# A two-helix minibinder against NADH-quinone oxidoreductase subunit E

A phenylalanine on the surface of NADH-quinone oxidoreductase subunit E meets both helices of a 64-residue minibinder. On one side of it lies a largely helical patch of the target, and on the other a group of cysteine-bearing loops.

Target sequence: MKLSKTEIEAIQHEMTLYEDPGAATIEALKIVQEHRGWVSDESLEAAAAVVGVTPTQMEAVATFYNLIFRQPVGRHVIMICDSISCYLTGYEEILAYLKKTLGIEFGQTTPDNRFTLLPICCLGNCDNGPAMRINTDYHGRLTPDKVDAILAEYP

Starting binder: GRLIRFIIEQFLEFARQEYMYLRRYIRRQGYSPDSPRVQELEEIFEEKMGKRYQRMLKAVRALQ

This is the structural model for those sequences.
């Protein structure tokens, strides 16, 4: 399987921004994900070839960098922080509510392909906790009632 | 090279910020150093940070 010309050109452009083209590895993964929704094994191998790193090297970067989806995702991706700072603001109760309400665990997608639940390292806004991100939308100061209303906005 | 350094620096900065947040939280709550709650929180911190440390090491080793 091949990356599109658009993807290859975007990755090659990112590579020109660094003296070491391998430093563009994270941006290459982001570009593939923007075009395809997630990064499959085949597209990861193709991106590695463009950047000039091994598939193993690119996989390690993808695994370290939380925002790269290595599995197919539903129509809406819910990301909730599982760090200690987020634990202390009450994310545990909101996370438990989400798991129960959606009937899924981290890494799983609802049967209707509507929501995928993923952990994220930090949303960068502990003062507005508990918070989650759905797709690109930030939702803070969560309660169970707010969660229900927010989820209803994502058919 | 620079990608390895970036990965290590991102981990160290994240770890520092999380530890400082935990220390500030403990101080605000007025917990004694010996309280079971502080011990529990420190164990949670160590577990979460240990998992991220291993992911960082895996990435660094693969890039060497």
């Amino acid at each position: 399987m091949k990356l599109s010309k658009t993807e290859i050109e975007a990755i090659q452009h990112e590579m020109t921004l660094y003296e070491d083209p391998g430093a563009a590895t994270i941006e290459a993964l982001k570009i593939v994900q923007e075009h395809r929704g997630w990064v499959s094994d085949e597209s990861l191998e193709a991106a590695a070839a463009v950047v000039g790193v091994t598939p193993t090297q690119m996989e390690a970067v993808a695994t370290f960098y939380n925002l790269i989806f290595r599995q197919p995702v539903g129509r809406h991706v819910i990301m909730i922080c599982d760090s200690i700072s987020c634990y202390l603001t009450g994310y545990e109760e909101i996370l438990a509510y989400l798991k129960k309400t959606l009937g899924i665990e981290f890494g799983q997608t609802t049967p209707d392909n509507r929501f995928t639940l993923l952990p994220i390292c930090c949303l960068g806004n502990c003062d507005n906790g508990p918070a989650m991100r759905i797709n690109t939308d930030y939702h803070g100061r969560l309660t169970p009632d707010k969660v229900d209303a927010i989820l209803a906005e994502y058919p | 090279g620079r990608l390895i350094r970036f990965i290590i620096e991102q981990f160290l900065e994240f770890a520092r910020q999380e530890y400082m947040y935990l220390r500030r939280y403990i101080r605000r709550q007025g917990y004694s150093p010996d309280s079971p709650r502080v011990q529990e929180l420190e164990e949670i911190f160590e577990e979460k940070m240990g998992k991220r440390y291993q992911r960082m090491l895996k990435a660094v080793r693969a890039l060497q």

Nothing here is measured: all structures and outcomes are computed predictions. Each variant is built on the template, the best design so far. Mutated residues always belong to the binder, and their contact partners to the target.

## The cysteine loops and their surroundings

The first variant combines R2Q, F14L, I44L and K48L. In helix 1, Arg2 has no steady partner and Phe14 rests on target Cys121. In helix 2, Ile44 touches Ile84 and Tyr87, while Lys48 hydrogen-bonds to the Asp82 backbone. Next to the starting design, the variant is predicted to bind better, and it becomes the template.

Gln2 now bonds to the Glu19 backbone, Leu14 spans Cys121 and Cys122, and Leu44 and Leu48 both meet Ile84. Binder Glu18 loses hydrogen bonds to Ser83 and Ser85, but binder Arg52 gains a salt bridge to Asp82. Removing the lysine may free that aspartate for the arginine, although no mutation is tested alone.

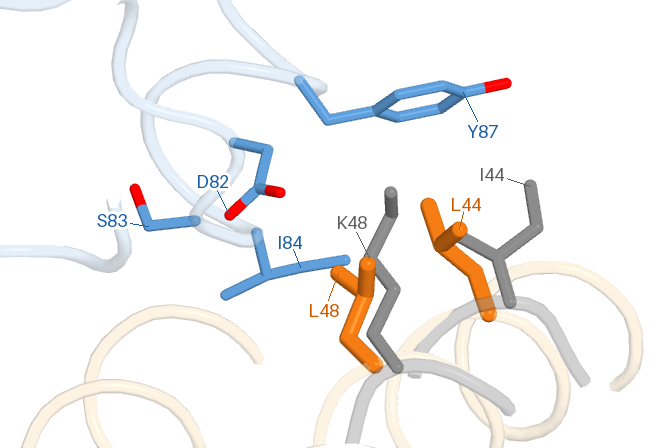
K48L and I44L beside target Asp82, Ile84 and Tyr87, with old side chains gray, new ones orange and target residues blue. These views use one predicted model apiece and draw its polar contacts as dashes; the description keeps to bonds found in a majority of the models.

Q17D, L41E, R52A and L63R come next. Gln17 grazes Gly124, Leu41 grazes Ile84 and Leu88, Arg52 pairs with Asp82, and Leu63 lies against Gln57 and Val61. The set greatly weakens predicted binding, leaving no reliable pose. Losing the salt bridge and placing charges near nonpolar surfaces are both plausible causes.

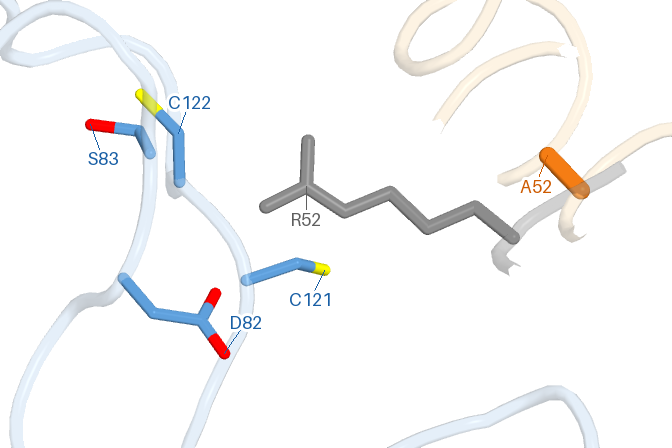
R52A laid onto the template's pose, near target Asp82 and Cys121.

F6M, Q17R and L41V replace a ring resting on target Ile26 and the same light contacts at positions 17 and 41. With these mutations, modelled affinity climbs, and all three are carried forward. Met6 meets target Tyr18, Arg17 reaches Cys126, Val41 settles on Leu88, and the unchanged binder Gln10 gains contact with Tyr65. The flexible methionine and arginine may reach surfaces that their predecessors miss.

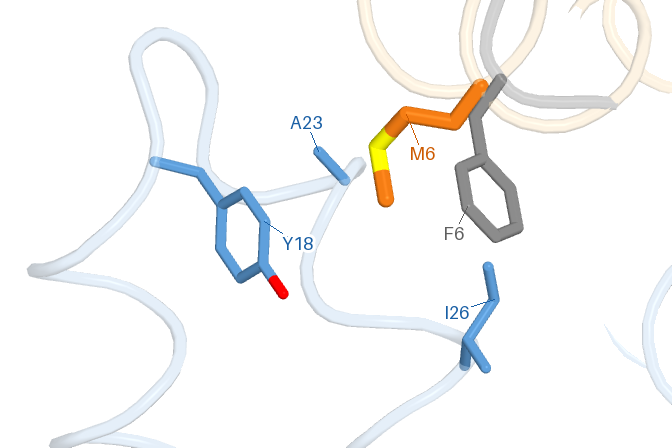
F6M among target Tyr18, Ala23 and Ile26.

R17T, R37L and R52W exchange three arginines, which respectively touch Cys126, skim Leu88 and pair with Asp82. In the prediction, this binder falls far short of the template and cannot be placed with confidence. Arg52 also bonds to the backbones of Asp82 and Cys121, a network that tryptophan probably cannot reproduce.

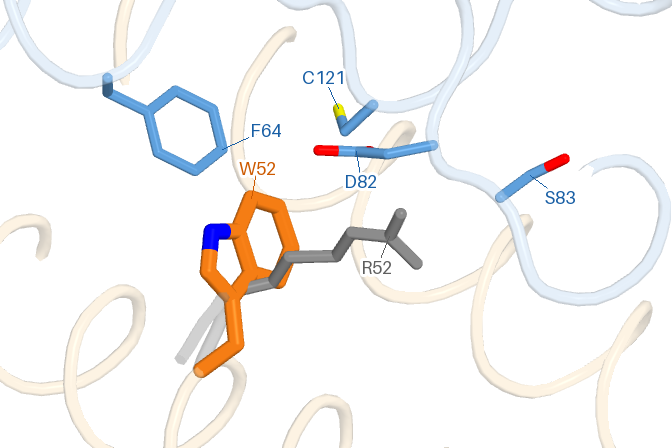
R52W superimposed on the template's pose, with target Phe64, Asp82 and Cys121.

Y21Q, R55H and M56Y alter both helices. Tyr21 covers Ser85, Leu88 and Cys126, Arg55 lies loosely near Phe64, and Met56 presses on that ring. The variant is expected to bind about as well as the template, which is retained. Gln21 hydrogen-bonds to Ser83 and the Ser85 backbone, while His55 and Tyr56 only brush Phe64. New polar bonds may offset lost packing.

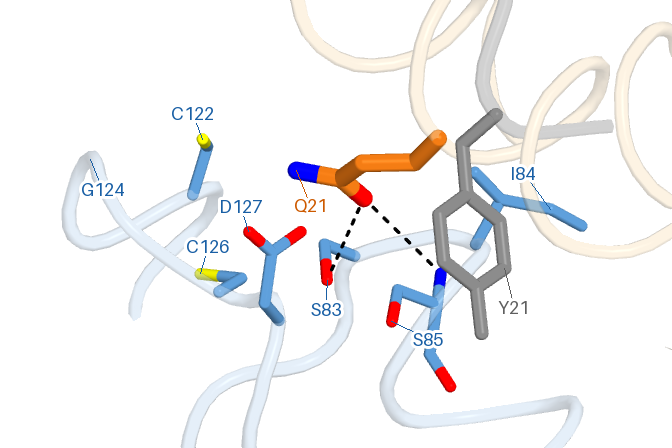
Y21Q near target Ser83, Ile84, Ser85 and Cys126.

## The polar contacts of both helices

Q2K, E18L, R52H and L63F change Gln2, bonded to the Glu19 and Asp20 backbones; Glu18, bonded to the Ile84 backbone; Arg52, paired with Asp82; and Leu63, beside Val61. Together they sharply weaken computed binding. Lys2, Leu18 and His52 lose those polar links, which Phe63's added contact with Val53 apparently cannot repay.

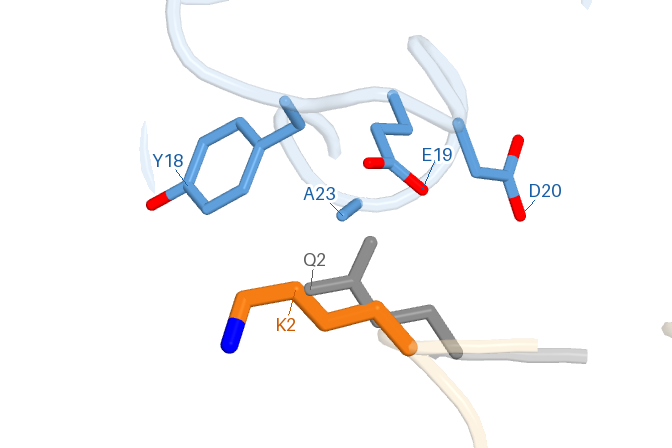
Q2K beside target Tyr18, Glu19, Asp20 and Ala23.

Q10R, R17P and F45Y affect Gln10's hydrogen bond to Tyr65, Arg17's contact with Cys126 and Phe45's faint touch on Ile84. Predicted affinity drops steeply, and no dependable pose emerges. Proline lacks the amide hydrogen that a helix needs, so it may distort helix 1, though the other mutations could contribute.

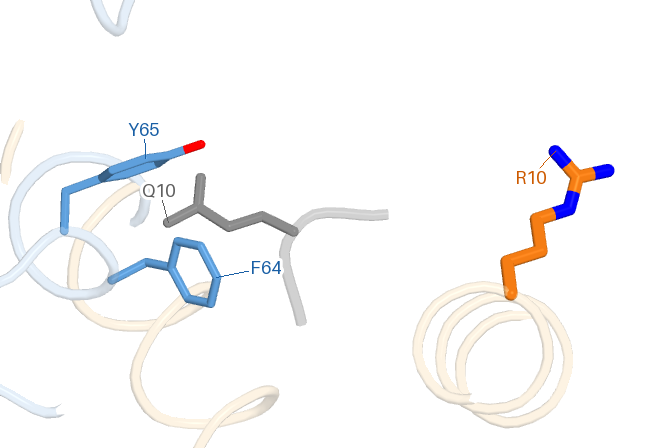
Q10R laid onto the template's pose, by target Phe64 and Tyr65.

Y25D and R52S replace the tyrosine lying on Leu88 and the arginine paired with Asp82. As modelled, the binder badly underperforms the template and has no clear placement. Aspartate is probably a poor neighbor for leucine, and serine is uncharged and much shorter than arginine.

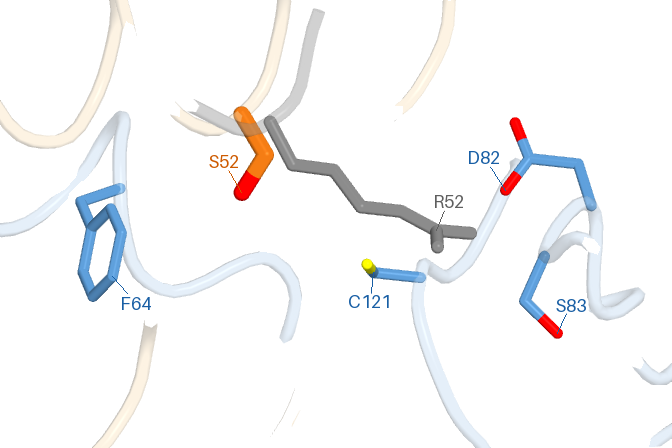
R52S with target Phe64, Asp82, Ser83 and Cys121.

Q2E and Y25W revisit the glutamine on the target's Glu19 loop and the ring on Leu88. Compared with the template, this variant is predicted to bind about equally well, and it is not adopted. Glu2 keeps both backbone bonds and Trp25 still covers Leu88, suggesting that similar side chains can do the same work.

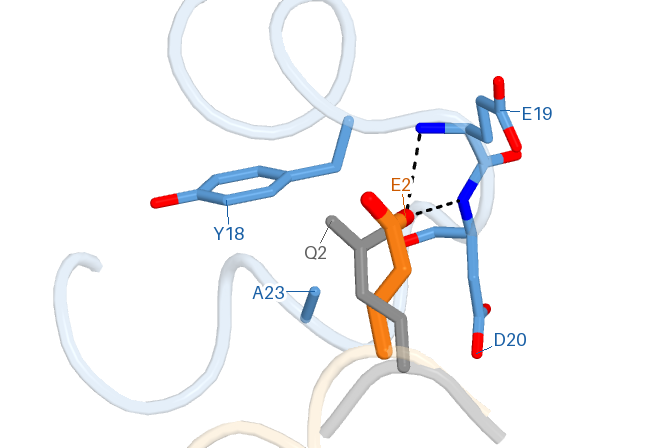
Q2E against target Tyr18, Glu19, Asp20 and Ala23.

The same Q2E is then paired with Q10D, which shortens the side chain bonded to Tyr65. The pair has essentially no effect on computed binding, so the template stands. Glu2 again holds the loop backbone. Asp10 loses its packing against Tyr65 but keeps the hydrogen bond, which may be the more useful interaction.

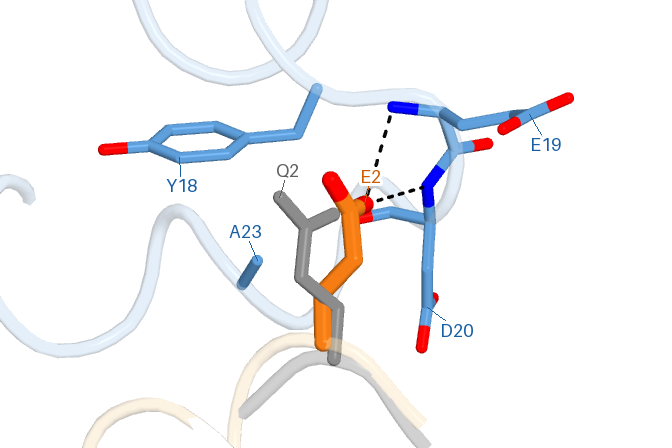
Q2E at the target loop from Tyr18 to Asp20.

E18F and R52L put hydrocarbon in place of the groups bonded to the Ile84 backbone and to Asp82. With this pair, expected affinity plunges and the pose becomes uncertain. Neither new side chain can form those hydrogen bonds, so polar target groups may be left without partners.

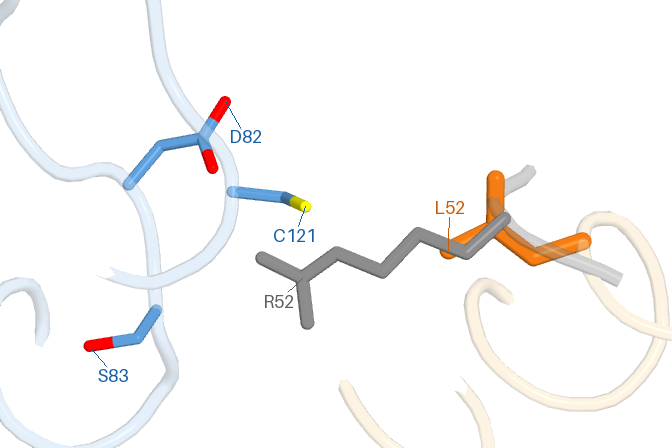
R52L overlaid on the template's pose, near target Asp82, Ser83 and Cys121.

## The Phe64 patch and its neighbors

L3V, I7V, R55Y and L63N surround the helical patch. Leu3 touches Ala23 and Ile26, Ile7 touches Phe64 and Tyr65, Arg55 skims Phe64, and Leu63 meets Gln57 and Val61. The modelled binder fares far worse than the template, with no trustworthy pose. The valines may be too short, and asparagine too polar, to cover this surface.

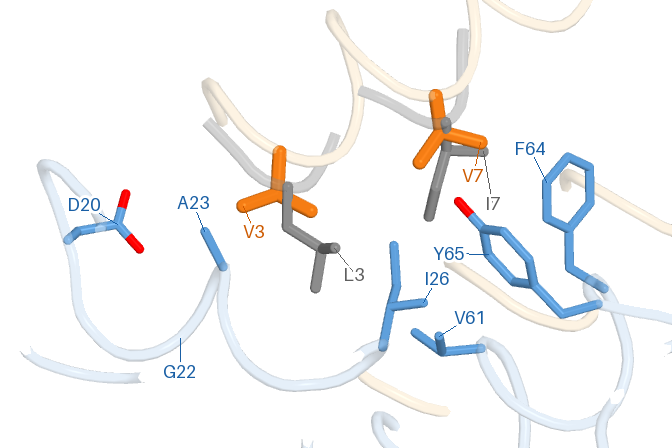
L3V and I7V laid onto the template's pose, facing target Ala23, Ile26, Phe64 and Tyr65.

Q2W, I7S and R52N change the partners of the Glu19 loop, the Phe64 and Tyr65 rings, and Asp82, respectively. Next to the template, the variant is predicted to bind far worse. Its contacts cannot be read reliably, but it may disturb three separate attachment points at once.

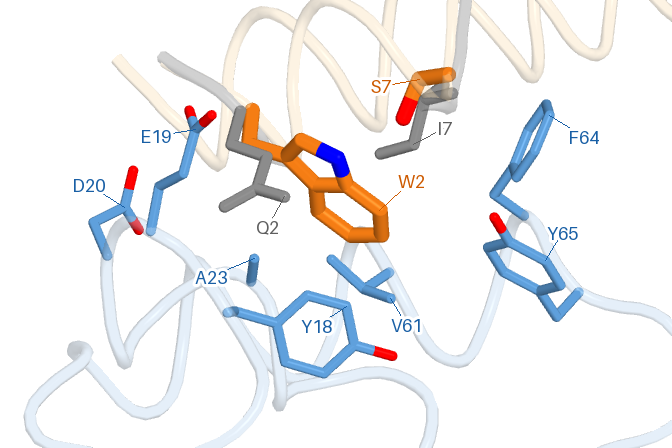
Q2W and I7S superimposed on the template's pose, near target Glu19, Phe64 and Tyr65.

L3A, R52V and R55A shorten Leu3 on Ala23 and Ile26, Arg52 at Asp82, and Arg55 near Phe64. These mutations severely weaken predicted binding and leave the pose unresolved. The loss of Arg52 is again a suspect, as is reduced nonpolar coverage at position 3.

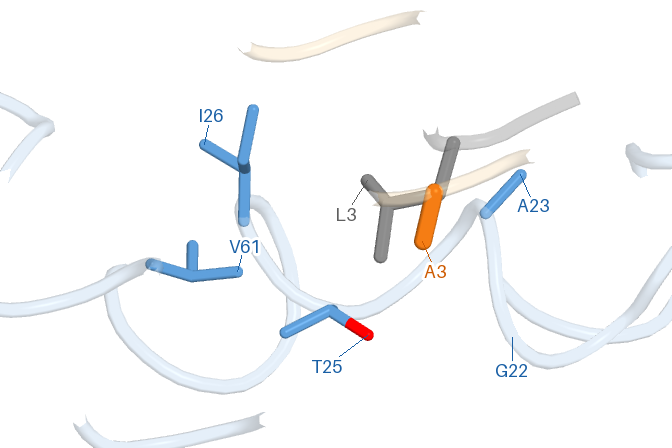
L3A beside target Ala23, Ile26 and Val61.

Q10E and A59L alter the glutamine bonded to Tyr65 and an alanine that touches only Ala60. Where both are made, computed affinity rises, and the variant becomes the template. Glu10 preserves the Tyr65 contacts, while Leu59 extends across Ala60, Val61 and Phe64. Binder Arg55 also closes on Phe64, as binder Ile7 loses contact with it. Leucine plausibly fills space that alanine leaves empty, but its effect is not separated from that of Q10E.

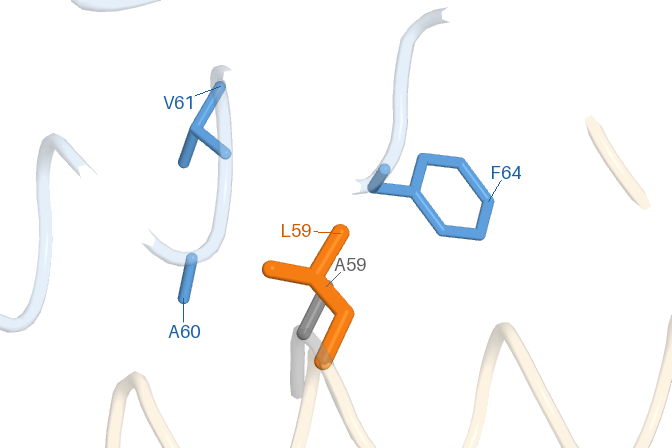
A59L with target Ala60, Val61 and Phe64.

M6V, E10Y and R55W replace Met6 on target Tyr18, Glu10 on Tyr65, and Arg55, which now bonds to the Phe64 backbone. In the model, this binder trails the template by a wide margin. Val6 makes only glancing contacts, and Tyr10 and Trp55 keep their neighbors but lose the hydrogen bonds. A salt bridge from binder Arg5 to target Glu19 also disappears. Aromatic bulk seems a poor substitute for these polar links.

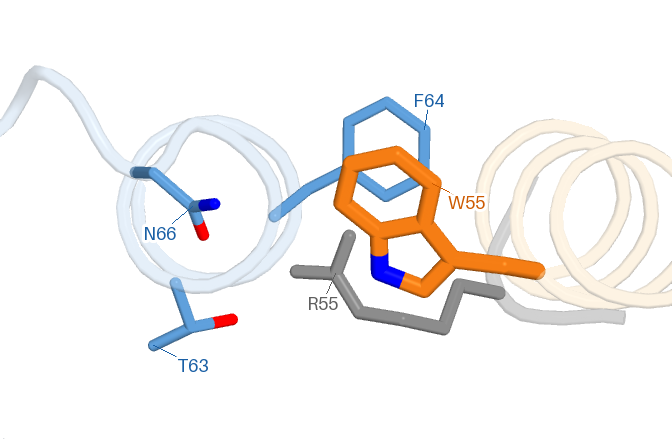
R55W near target Thr63, Phe64 and Asn66.

L14V, R17H, E18F and M56L change Leu14 on Cys121 and Cys122, Arg17 now on Cys122, Glu18 at the Ile84 backbone, and Met56 on Phe64. The variant is expected to bind much worse than the template. Val14 shifts to Leu123, His17 finds no steady partner, and Phe18 packs without the backbone bond, while Leu56 stays on Phe64. The damage therefore probably arises around the cysteine loops.

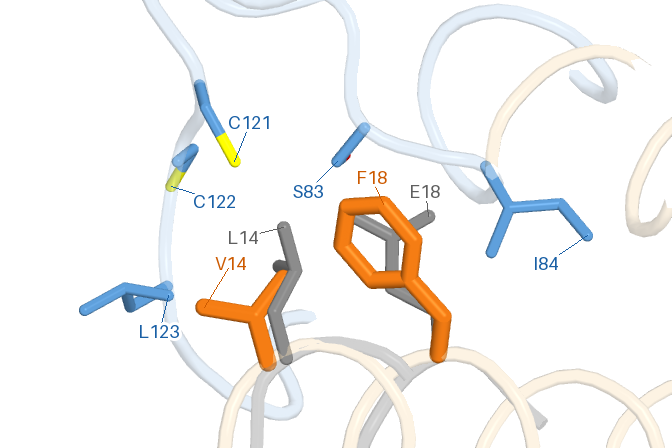
E18F and L14V among target Ser83, Ile84, Cys121, Cys122 and Leu123.

## The whole interface

The best design carries R2Q, F6M, Q10E, F14L, Q17R, L41V, I44L, K48L and A59L. Its interface is modelled with confidence, and it is predicted to bind far better than the starting binder.

Final sequence: GQLIRMIIEEFLELARREYMYLRRYIRRQGYSPDSPRVQEVEELFEELMGKRYQRMLKLVRALQ

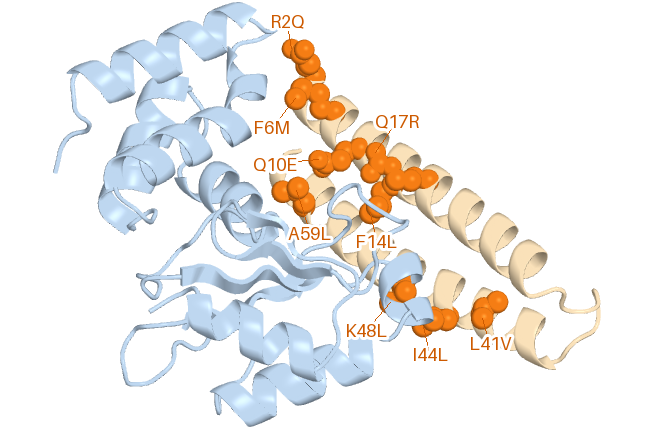
The final complex, with the target pale blue, the binder pale orange and side chains that differ from the start as orange spheres.

The predictions favor a binder with Arg52 paired to target Asp82 and Glu18 bonded to the Ile84 backbone. Every variant replacing either fares far worse, although always alongside other mutations. They also favor glutamine or glutamate at position 2 for the Glu19 loop, and an amide or carboxylate at position 10 for Tyr65.

Around these polar links, the preferred surface is largely nonpolar. Binder leucines at 3, 59 and 63 cover the helical patch, Leu14 covers Cys121 and Cys122, and Leu44 and Leu48 meet Ile84 and Tyr87. Val41 and an aromatic ring at 25 rest on target Leu88. The models argue against shrinking the side chains at 3, 7 and 14, placing acids against Leu88, putting proline within helix 1, and trading the hydrogen bonds at 2, 10, 18 or 52 for hydrophobic bulk.